User: The target is an SRPBCC domain-containing protein from Thalassotalea.

Target sequence: MEQSFTSSFCIAAKPASIYSALTLDICKWWTENATCACKIGDLLSVHFENNTHWVMTVAEATPCHSLVWHVTEAFHDLTSLAQKDEWLGTNIIWQLEEQKNATKVTVTHNGLVPSLYCYQVCQSGWQHYLASLQAYLESGQGNPYH

Starting antibody Fv, numbered sequentially along each chain: VH: EVQLVESGGGLVQPGKSLKLSCEASGFDFSKYLMHWVRQAPGRGLESVAYIRSGGIRTKYADAVKGRFTVSRDNAKNLLFLQMNILKSEDTAMYYCARDQPGFGYWGQGTMVTVSS VL: DIQMTQSPSSLPASLGDRVTINCQASQDIYALLNWYQQKPGKAPKLLIYYAKRLADGVPSRFSGSGSGRDSSFTISSLESEDIGSYYCQQDFNLPFTFGPGTKLEIK

Predicted structure:
Amino acid sequence: MEQSFTSSFCIAAKPASIYSALTLDICKWWTENATCACKIGDLLSVHFENNTHWVMTVAEATPCHSLVWHVTEAFHDLTSLAQKDEWLGTNIIWQLEEQKNATKVTVTHNGLVPSLYCYQVCQSGWQHYLASLQAYLESGQGNPYH
Amino acid sequence: EVQLVESGGGLVQPGKSLKLSCEASGFDFSKYLMHWVRQAPGRGLESVAYIRSGGIRTKYADAVKGRFTVSRDNAKNLLFLQMNILKSEDTAMYYCARDQPGFGYWGQGTMVTVSS
Amino acid sequence: DIQMTQSPSSLPASLGDRVTINCQASQDIYALLNWYQQKPGKAPKLLIYYAKRLADGVPSRFSGSGSGRDSSFTISSLESEDIGSYYCQQDFNLPFTFGPGTKLEIK
């Protein structure tokens, strides 16, 4: 079995602040053209250049502890991709674990595996925007897509 | 309205082949992951095969790997299951199902009986 | 593959009873769990997805709970139309495996 993308890092912020960034402030760290959601069954969306976009449904939400997004619409508008919808049906799992002076954030993109055409591009994208999330929470200024 | 209609079932001898079809209507078929699920008489549900919306990525249950092939024609709204080297344990009602959220839409099934 | 179990396998109950069916996965499935009802001779019908969310048109007497490996399905007050077989299914990892089913009967 191939392993799904996962990243784990500490942010100097309380779990509540991180949870807020994931449910209310997506436009501050991921993309300025976004909608947010926090309630099971609600939709959030992120849009990038051209027609690139993803829509997620909140599958699980435990405030300040965990959040699961189920990808229900996907279009990755890159000519180099033989398949442009590979996020469809995948899950993005956020887990927050409070530590003494920080919160450990683990994100797992279940179904984003190395054999996907989009893996390299999406791995790089996650690395960039997770750094943006940390910057937003620690300094007040993220680096979202404009 | 969303509709899924399976066809191609029947009686077949062990070792032979059969091709099932599922015709989809009432939605944009090309945007959805599709599944084949089977149910042996008096038994439970078993996932058989899945295919991504683009038609390239597939996954199979261990019991059918190397014998069954799932495919789709997005221009014609058709999902297929090619079943080769059929065995008596493949006898079941075969359903196609649309993914997301969960399997909300199912066909009524097509019966495959593998008997000598 | 993720193994799914259900208990009980057969459940006799009286009209008006509160009925609970349990489902367990062989690994964490993060609330990515569905429940289906199947009546004899019919295709399964989705009742619950995301462990807790009722599908459209499903009566509120049905409910689900669970996270991690363990989930449950409850009918708050059994009605005659609820007779049939019930299946859980994980949709965390392919193949999306089903539990073995629970046959709900009027005693």

Advisor: All structures and binding outcomes here are predictions from modelled complexes, not measurements.

User: What happens when the first candidate combines VH Gly54Ala with VL Arg53Leu?

Advisor: VH Gly54, in CDR-H2, only grazes target Gln83 and Asp85. VL Arg53, in CDR-L2, hydrogen-bonds to the backbone of target Ile40 and rests against Gly41. The predicted effect is strongly positive, and this becomes the best design so far.

VH Ala54 now meets target Gln83, and VL Leu53 lies against target Ile40. Hydrogen bonds appear from VH Arg52 to the target Asp85 backbone and from VL Ala31 and Ser67 to target Glu60, while VH Leu33 eases away from target Leu88. Added nonpolar contact may explain the gain, but neither replacement can be credited alone.

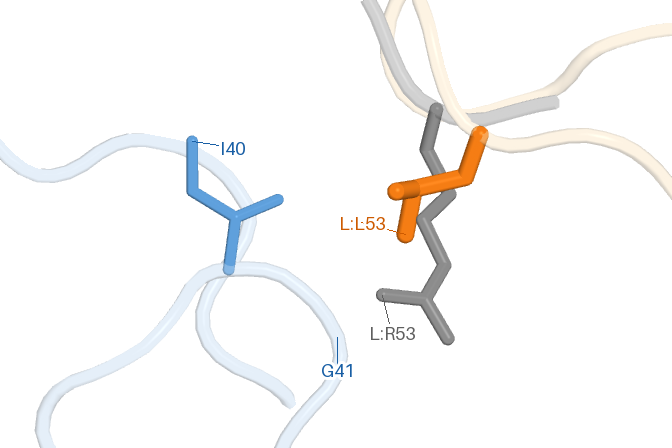
VL Arg53Leu is shown with the old side chain gray, the new one orange, and target Ile40 and Gly41 blue. Each close-up shows one of several predicted models, with close polar atoms joined by dashes; the text counts only contacts that most of the models share.

User: With both carried forward, what about VH Leu33Phe?

Advisor: This CDR-H1 leucine now only brushes target Leu88. Phenylalanine is heavily disfavored by the calculation, so leucine stays. No reliable binding pose emerges, which leaves crowding by the rigid ring as only a guess.

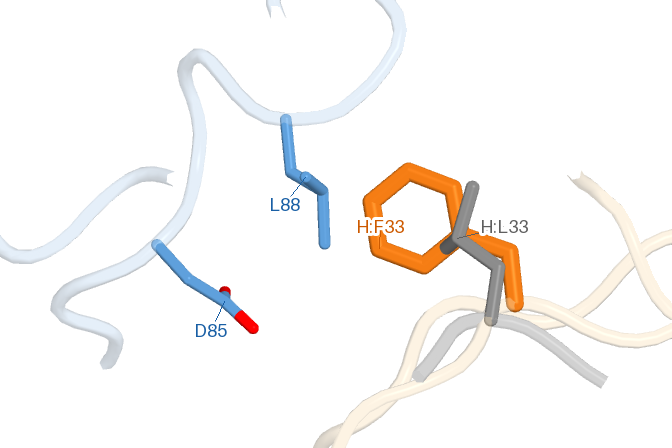
VH Leu33Phe is shown with target Asp85 and Leu88.

User: How does VL Leu53Phe fare?

Advisor: The leucine sits against target Ile40, in a loop. Replacing it is predicted to diminish binding sharply, and the candidate is dropped. The complex cannot be modelled with confidence; possibly this spot accommodates an aliphatic chain better than a broad ring.

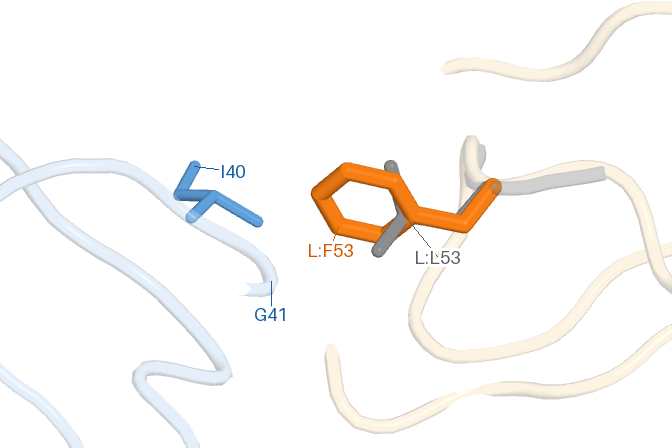
VL Leu53Phe appears beside target Ile40 and Gly41.

User: What does VH Gln100Leu do in CDR-H3?

Advisor: The glutamine leans on target Thr72. With leucine, the modelled interface improves greatly, making this the best design so far.

VH Leu100 contacts target His70 and Leu88 instead, and VH Leu33 regains its contact with that same Leu88. VH Ile56 parts from target Ala82 and Tyr117, and VL Leu32 from target Ala59. A small hydrophobic cluster around target Leu88 probably outweighs those losses by shielding nonpolar surface from water.

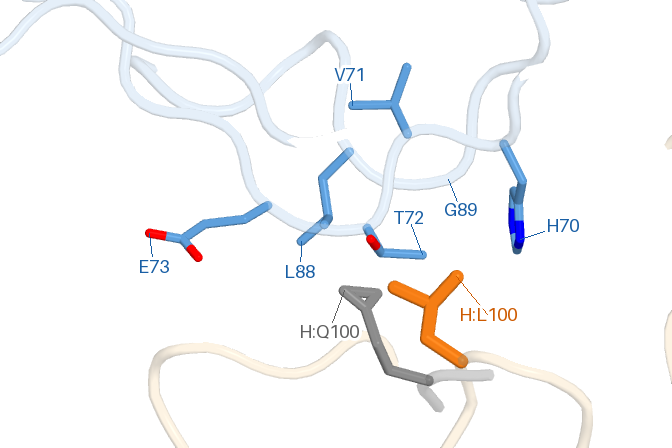
VH Gln100Leu is shown near target His70, Thr72 and Leu88.

User: Keeping VH Leu100, suppose VL Tyr30Phe and VL Phe92Leu come together?

Advisor: VL Tyr30, in CDR-L1, touches target Val68 and Ile93, while VL Phe92, in CDR-L3, touches target Ile93 and Asn110. The pair is predicted to be tolerated, with no clear gain, and is not kept.

VL Phe30 retains target Ile93, and VL Leu32 picks up target Val68. VL Leu92 gives up the ring's packing but forms a backbone hydrogen bond to target Asn110. These exchanges may roughly cancel.

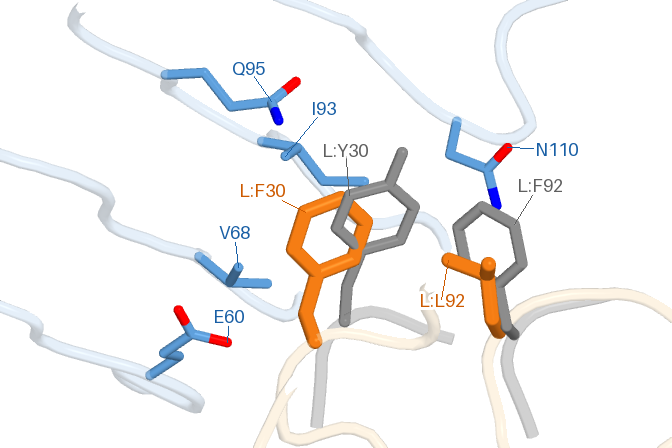
VL Tyr30Phe and Phe92Leu appear with target Val68, Ile93 and Asn110.

User: And VH Leu100Met together with VL Phe92Leu?

Advisor: VH Leu100 lies against target His70 and Leu88, and VL Phe92 against target Ile93 and Asn110. The modelled interface deteriorates markedly, so neither replacement is retained.

VH Met100 reaches target Leu88 and Gly89 but leaves His70. VL Leu92 touches target Asn110, and its backbone hydrogen-bonds to that residue and target Asn91. Among other shifts, VH Ile56 loses target Gln83 and VH Arg57 loses target Leu116. Flexible methionine may fill the site less snugly than branched leucine, though this pair alone cannot establish the cause.

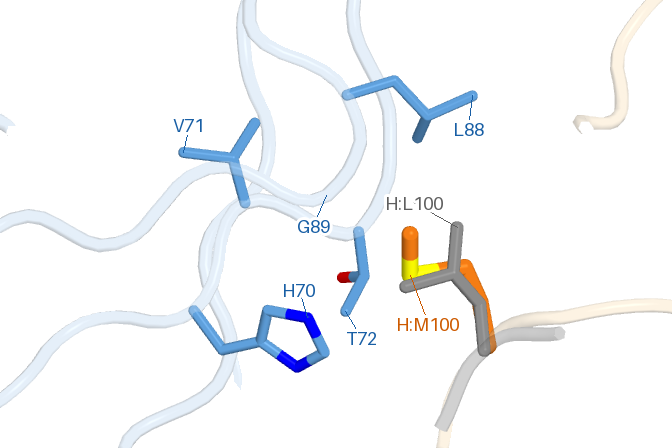
VH Leu100Met is shown with target His70, Leu88 and Gly89.

User: What is predicted for VH Ser53Gln?

Advisor: This CDR-H2 serine hydrogen-bonds to target Asp85. The predicted effect is negative, and the best design so far stands. Glutamine keeps the bond and adds packing against target Asp85 and Leu88, so the contacts do not explain the decline. Holding a longer polar chain in place may cost more than it returns.

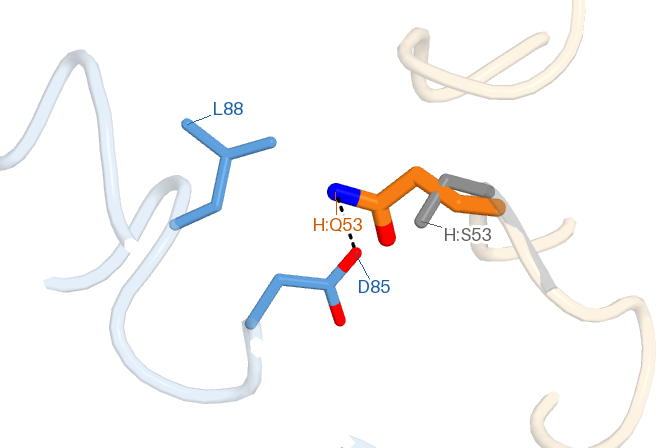
VH Ser53Gln appears beside target Asp85 and Leu88.

User: How does VL Leu53Phe behave now that VH Leu100 is present?

Advisor: VL Leu53 still rests on target Ile40. The replacement is again predicted to be severely damaging and is discarded. No trustworthy pose results, and the same outcome in both backgrounds suggests a local difficulty with the ring.

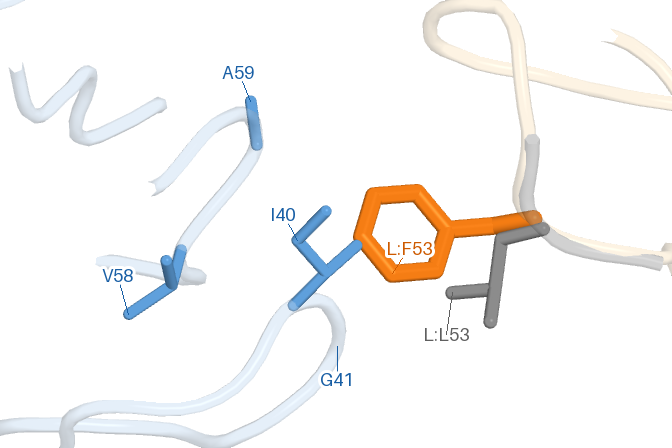
VL Leu53Phe is laid onto the earlier design's pose, near target Ile40, Gly41, Val58 and Ala59.

User: What about VL Tyr50Asn?

Advisor: This CDR-L2 tyrosine covers target strand residues Thr57, Ala59 and His70, and hydrogen-bonds to the histidine. The calculation strongly disfavors asparagine, so tyrosine remains. There is no dependable pose to inspect, but a short amide probably cannot span the surface that the ring covers.

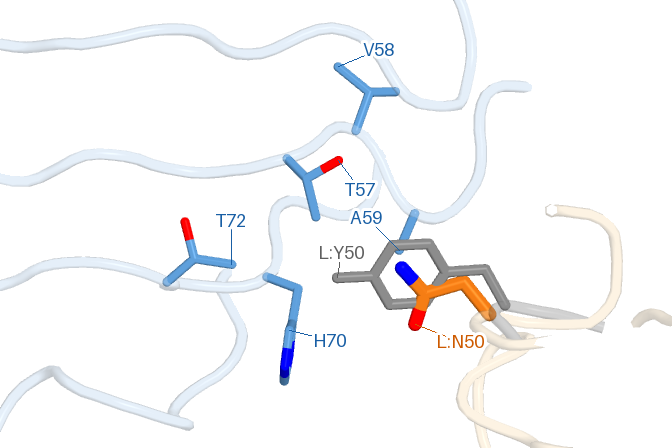
VL Tyr50Asn is shown with target Thr57, Ala59 and His70.

User: And VL Tyr50Met at the same position?

Advisor: The starting point is the same tyrosine, on target Thr57, Ala59 and His70. Methionine is predicted to diminish binding greatly and is not adopted.

It touches those same residues but lacks the hydrogen bond to target His70. VL Ala31 also loses target Glu60, although contacts form elsewhere, including VL Leu32 with target His70. Nonpolar contact alone seems insufficient here: the flat ring, its hydroxyl or both probably matter.

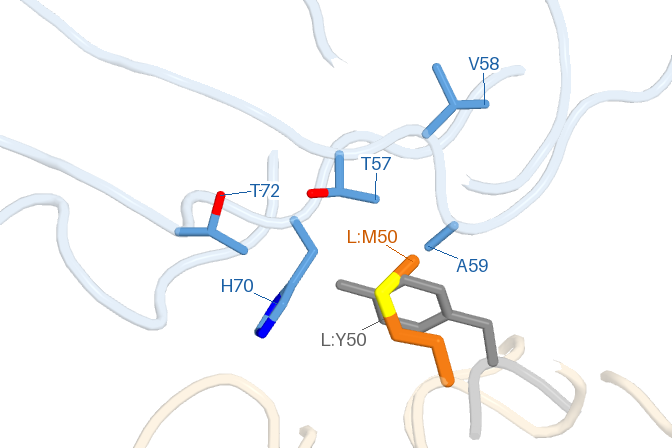
VL Tyr50Met appears with target Thr57, Ala59 and His70.

User: What does VL Phe92Leu do by itself?

Advisor: The phenylalanine contacts target Ile93 and Asn110. The predicted effect is neutral, and the best design so far is unchanged. Leucine trades that packing for a backbone hydrogen bond to target Asn110, so the ring appears dispensable. This also points to VH Leu100Met as the likely liability in the earlier pairing.

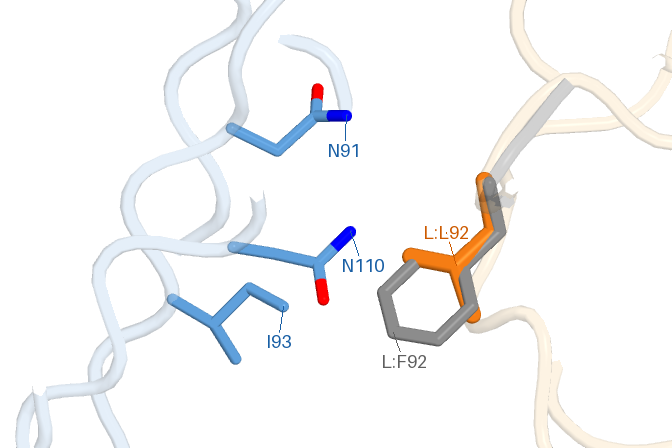
VL Phe92Leu is shown near target Asn91, Ile93 and Asn110.

User: How about VH Ala54Gly with VL Phe92Tyr?

Advisor: VH Ala54 touches target Gln83, and VL Phe92 touches target Ile93 and Asn110. The modelled interface holds about steady, and neither replacement is carried forward.

Tyrosine preserves the ring's contacts, while glycine only skims target Gln83. The alanine methyl may therefore contribute little, hinting that VL Arg53Leu mattered more in the first candidate, though the tyrosine could be masking a loss.

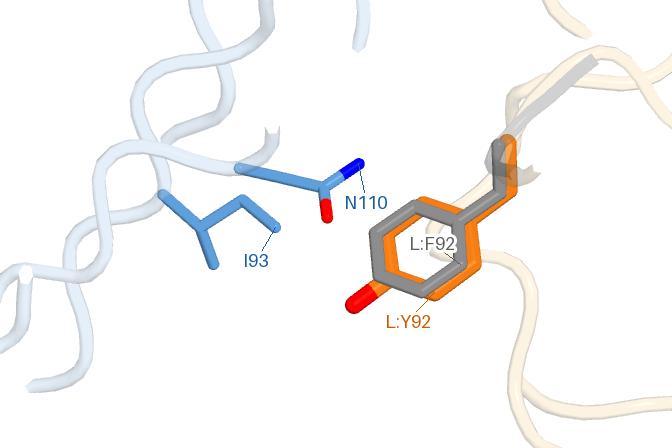
VL Phe92Tyr appears beside target Ile93 and Asn110.

User: What follows from VH Ser53Thr?

Advisor: The serine's contact is its hydrogen bond to target Asp85. Threonine is predicted to boost binding and joins the best design so far.

It keeps that bond, while VH Arg52 loses a salt bridge to the same aspartate, so the contacts do not account for the gain. Perhaps the branched threonine holds its hydroxyl in position more firmly than serine does, without glutamine's length and flexibility.

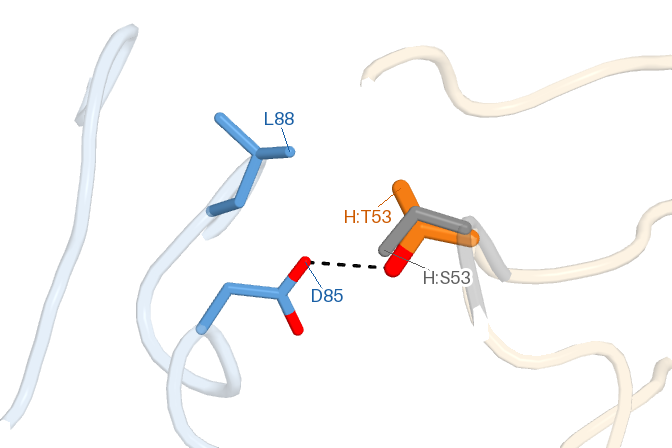
VH Ser53Thr is shown with target Asp85 and Leu88.

User: On that background, what do VL Tyr50Lys and VL Leu53Val do?

Advisor: VL Tyr50 now spans target Thr57, Val58, Ala59 and His70, still hydrogen-bonding to the histidine. VL Leu53 makes only glancing contact with target Ile40 and Gly41. The predicted effect is strongly negative, and the pair is set aside.

The binding geometry is too uncertain to describe. Losing the tyrosine is a plausible cause, given its other replacements, but valine may contribute.

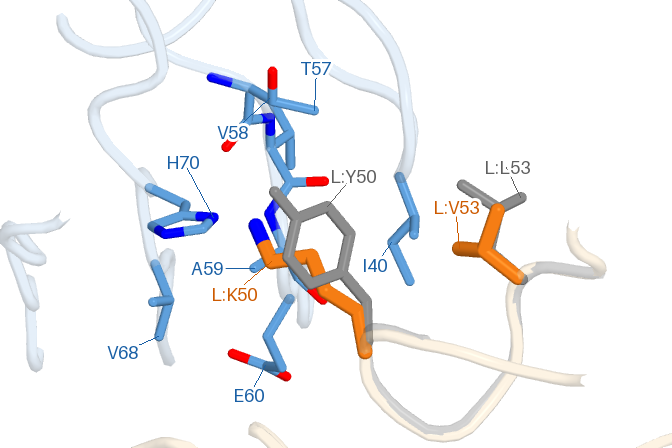
VL Tyr50Lys and Leu53Val are laid onto the earlier design's pose, near target Ile40, Thr57, Ala59 and His70.

User: How does VL Phe92Trp compare?

Advisor: Phenylalanine still lies against target Ile93 and Asn110. Tryptophan is disfavored by the calculation and is not kept. It maintains both contacts, reaches target Asn91 and adds a backbone hydrogen bond to target Asn110, so lost contact is no explanation. Since leucine and tyrosine appear tolerated, the larger indole may exceed the comfortable size for this site.

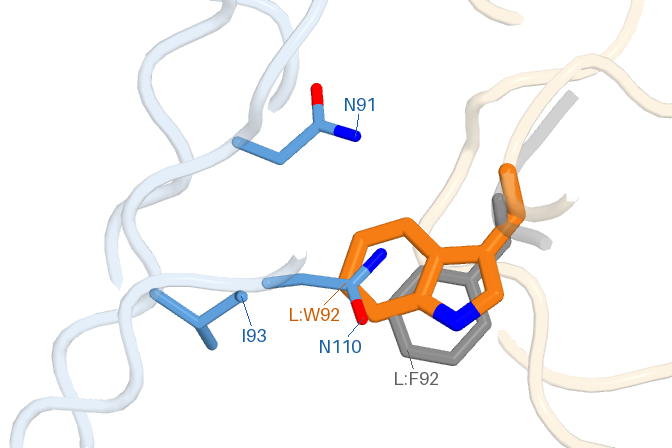
VL Phe92Trp appears with target Asn91, Ile93 and Asn110.

User: What about VL Leu32Ile plus VL Tyr50Arg?

Advisor: VL Leu32, in CDR-L1, touches target Asn91. VL Tyr50 covers target Thr57 through Ala59 and both touches and hydrogen-bonds to target His70. This candidate is predicted to be highly damaging and is rejected. It yields no convincing pose. Arginine, charged and flexible, is probably a poor substitute for tyrosine on these strands, although its effect cannot be separated from the isoleucine's.

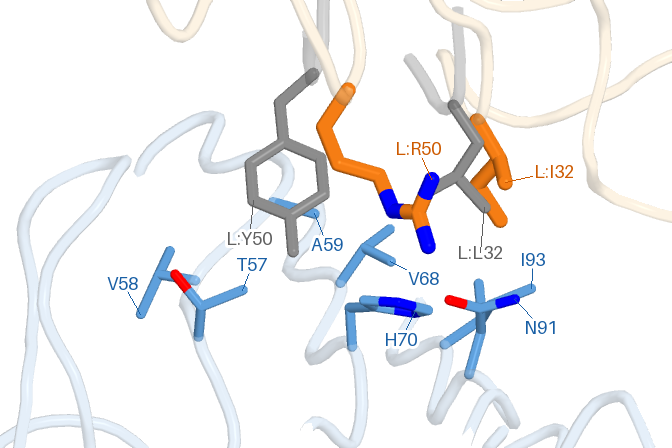
VL Tyr50Arg and Leu32Ile are shown with target Thr57, Ala59, His70 and Asn91.

User: Which design is best overall, and what does this target want from a binder?

Advisor: The best carries VH Ser53Thr, Gly54Ala and Gln100Leu with VL Arg53Leu, and the calculation favors it strongly over the start.

Its sequence is: VH: EVQLVESGGGLVQPGKSLKLSCEASGFDFSKYLMHWVRQAPGRGLESVAYIRTAGIRTKYADAVKGRFTVSRDNAKNLLFLQMNILKSEDTAMYYCARDLPGFGYWGQGTMVTVSS VL: DIQMTQSPSSLPASLGDRVTINCQASQDIYALLNWYQQKPGKAPKLLIYYAKLLADGVPSRFSGSGSGRDSSFTISSLESEDIGSYYCQQDFNLPFTFGPGTKLEIK

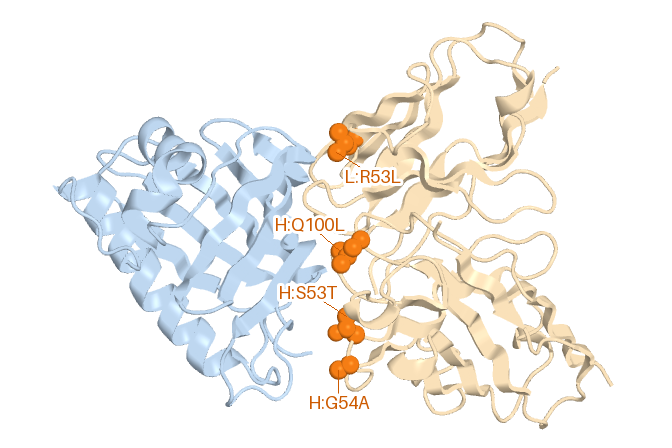
The whole final complex is shown with the target pale blue, the binder pale orange, and side chains that differ from the start as orange spheres.

On the target's strands, the predictions favor tyrosine at VL 50, covering target Thr57 through Ala59 and hydrogen-bonding to His70. They favor leucine at VH 100, bridging target His70 and Leu88, with VH Leu33 also meeting that Leu88. At VH 53, they prefer a compact hydrogen-bonding side chain facing target Asp85, with threonine the best tried.

Around these, VH Arg52 bonds to the backbone of target Asp85 and Leu88, VH Arg57 to target Ser115, and VL Asn93 to target Asn110, though no replacement tests them. Leucine is the preferred choice at VL 53, despite its faint final contact and a benefit never isolated. VL 92 accepts phenylalanine or leucine, and paired replacements suggest latitude for tyrosine there, phenylalanine at VL 30 and glycine at VH 54.

The predictions argue against replacing VL Tyr50, and against phenylalanine at VH 33 or VL 53, glutamine at VH 53, tryptophan at VL 92 and probably methionine at VH 100. They favor side chains sized to their sites, even when larger ones touch more of the target.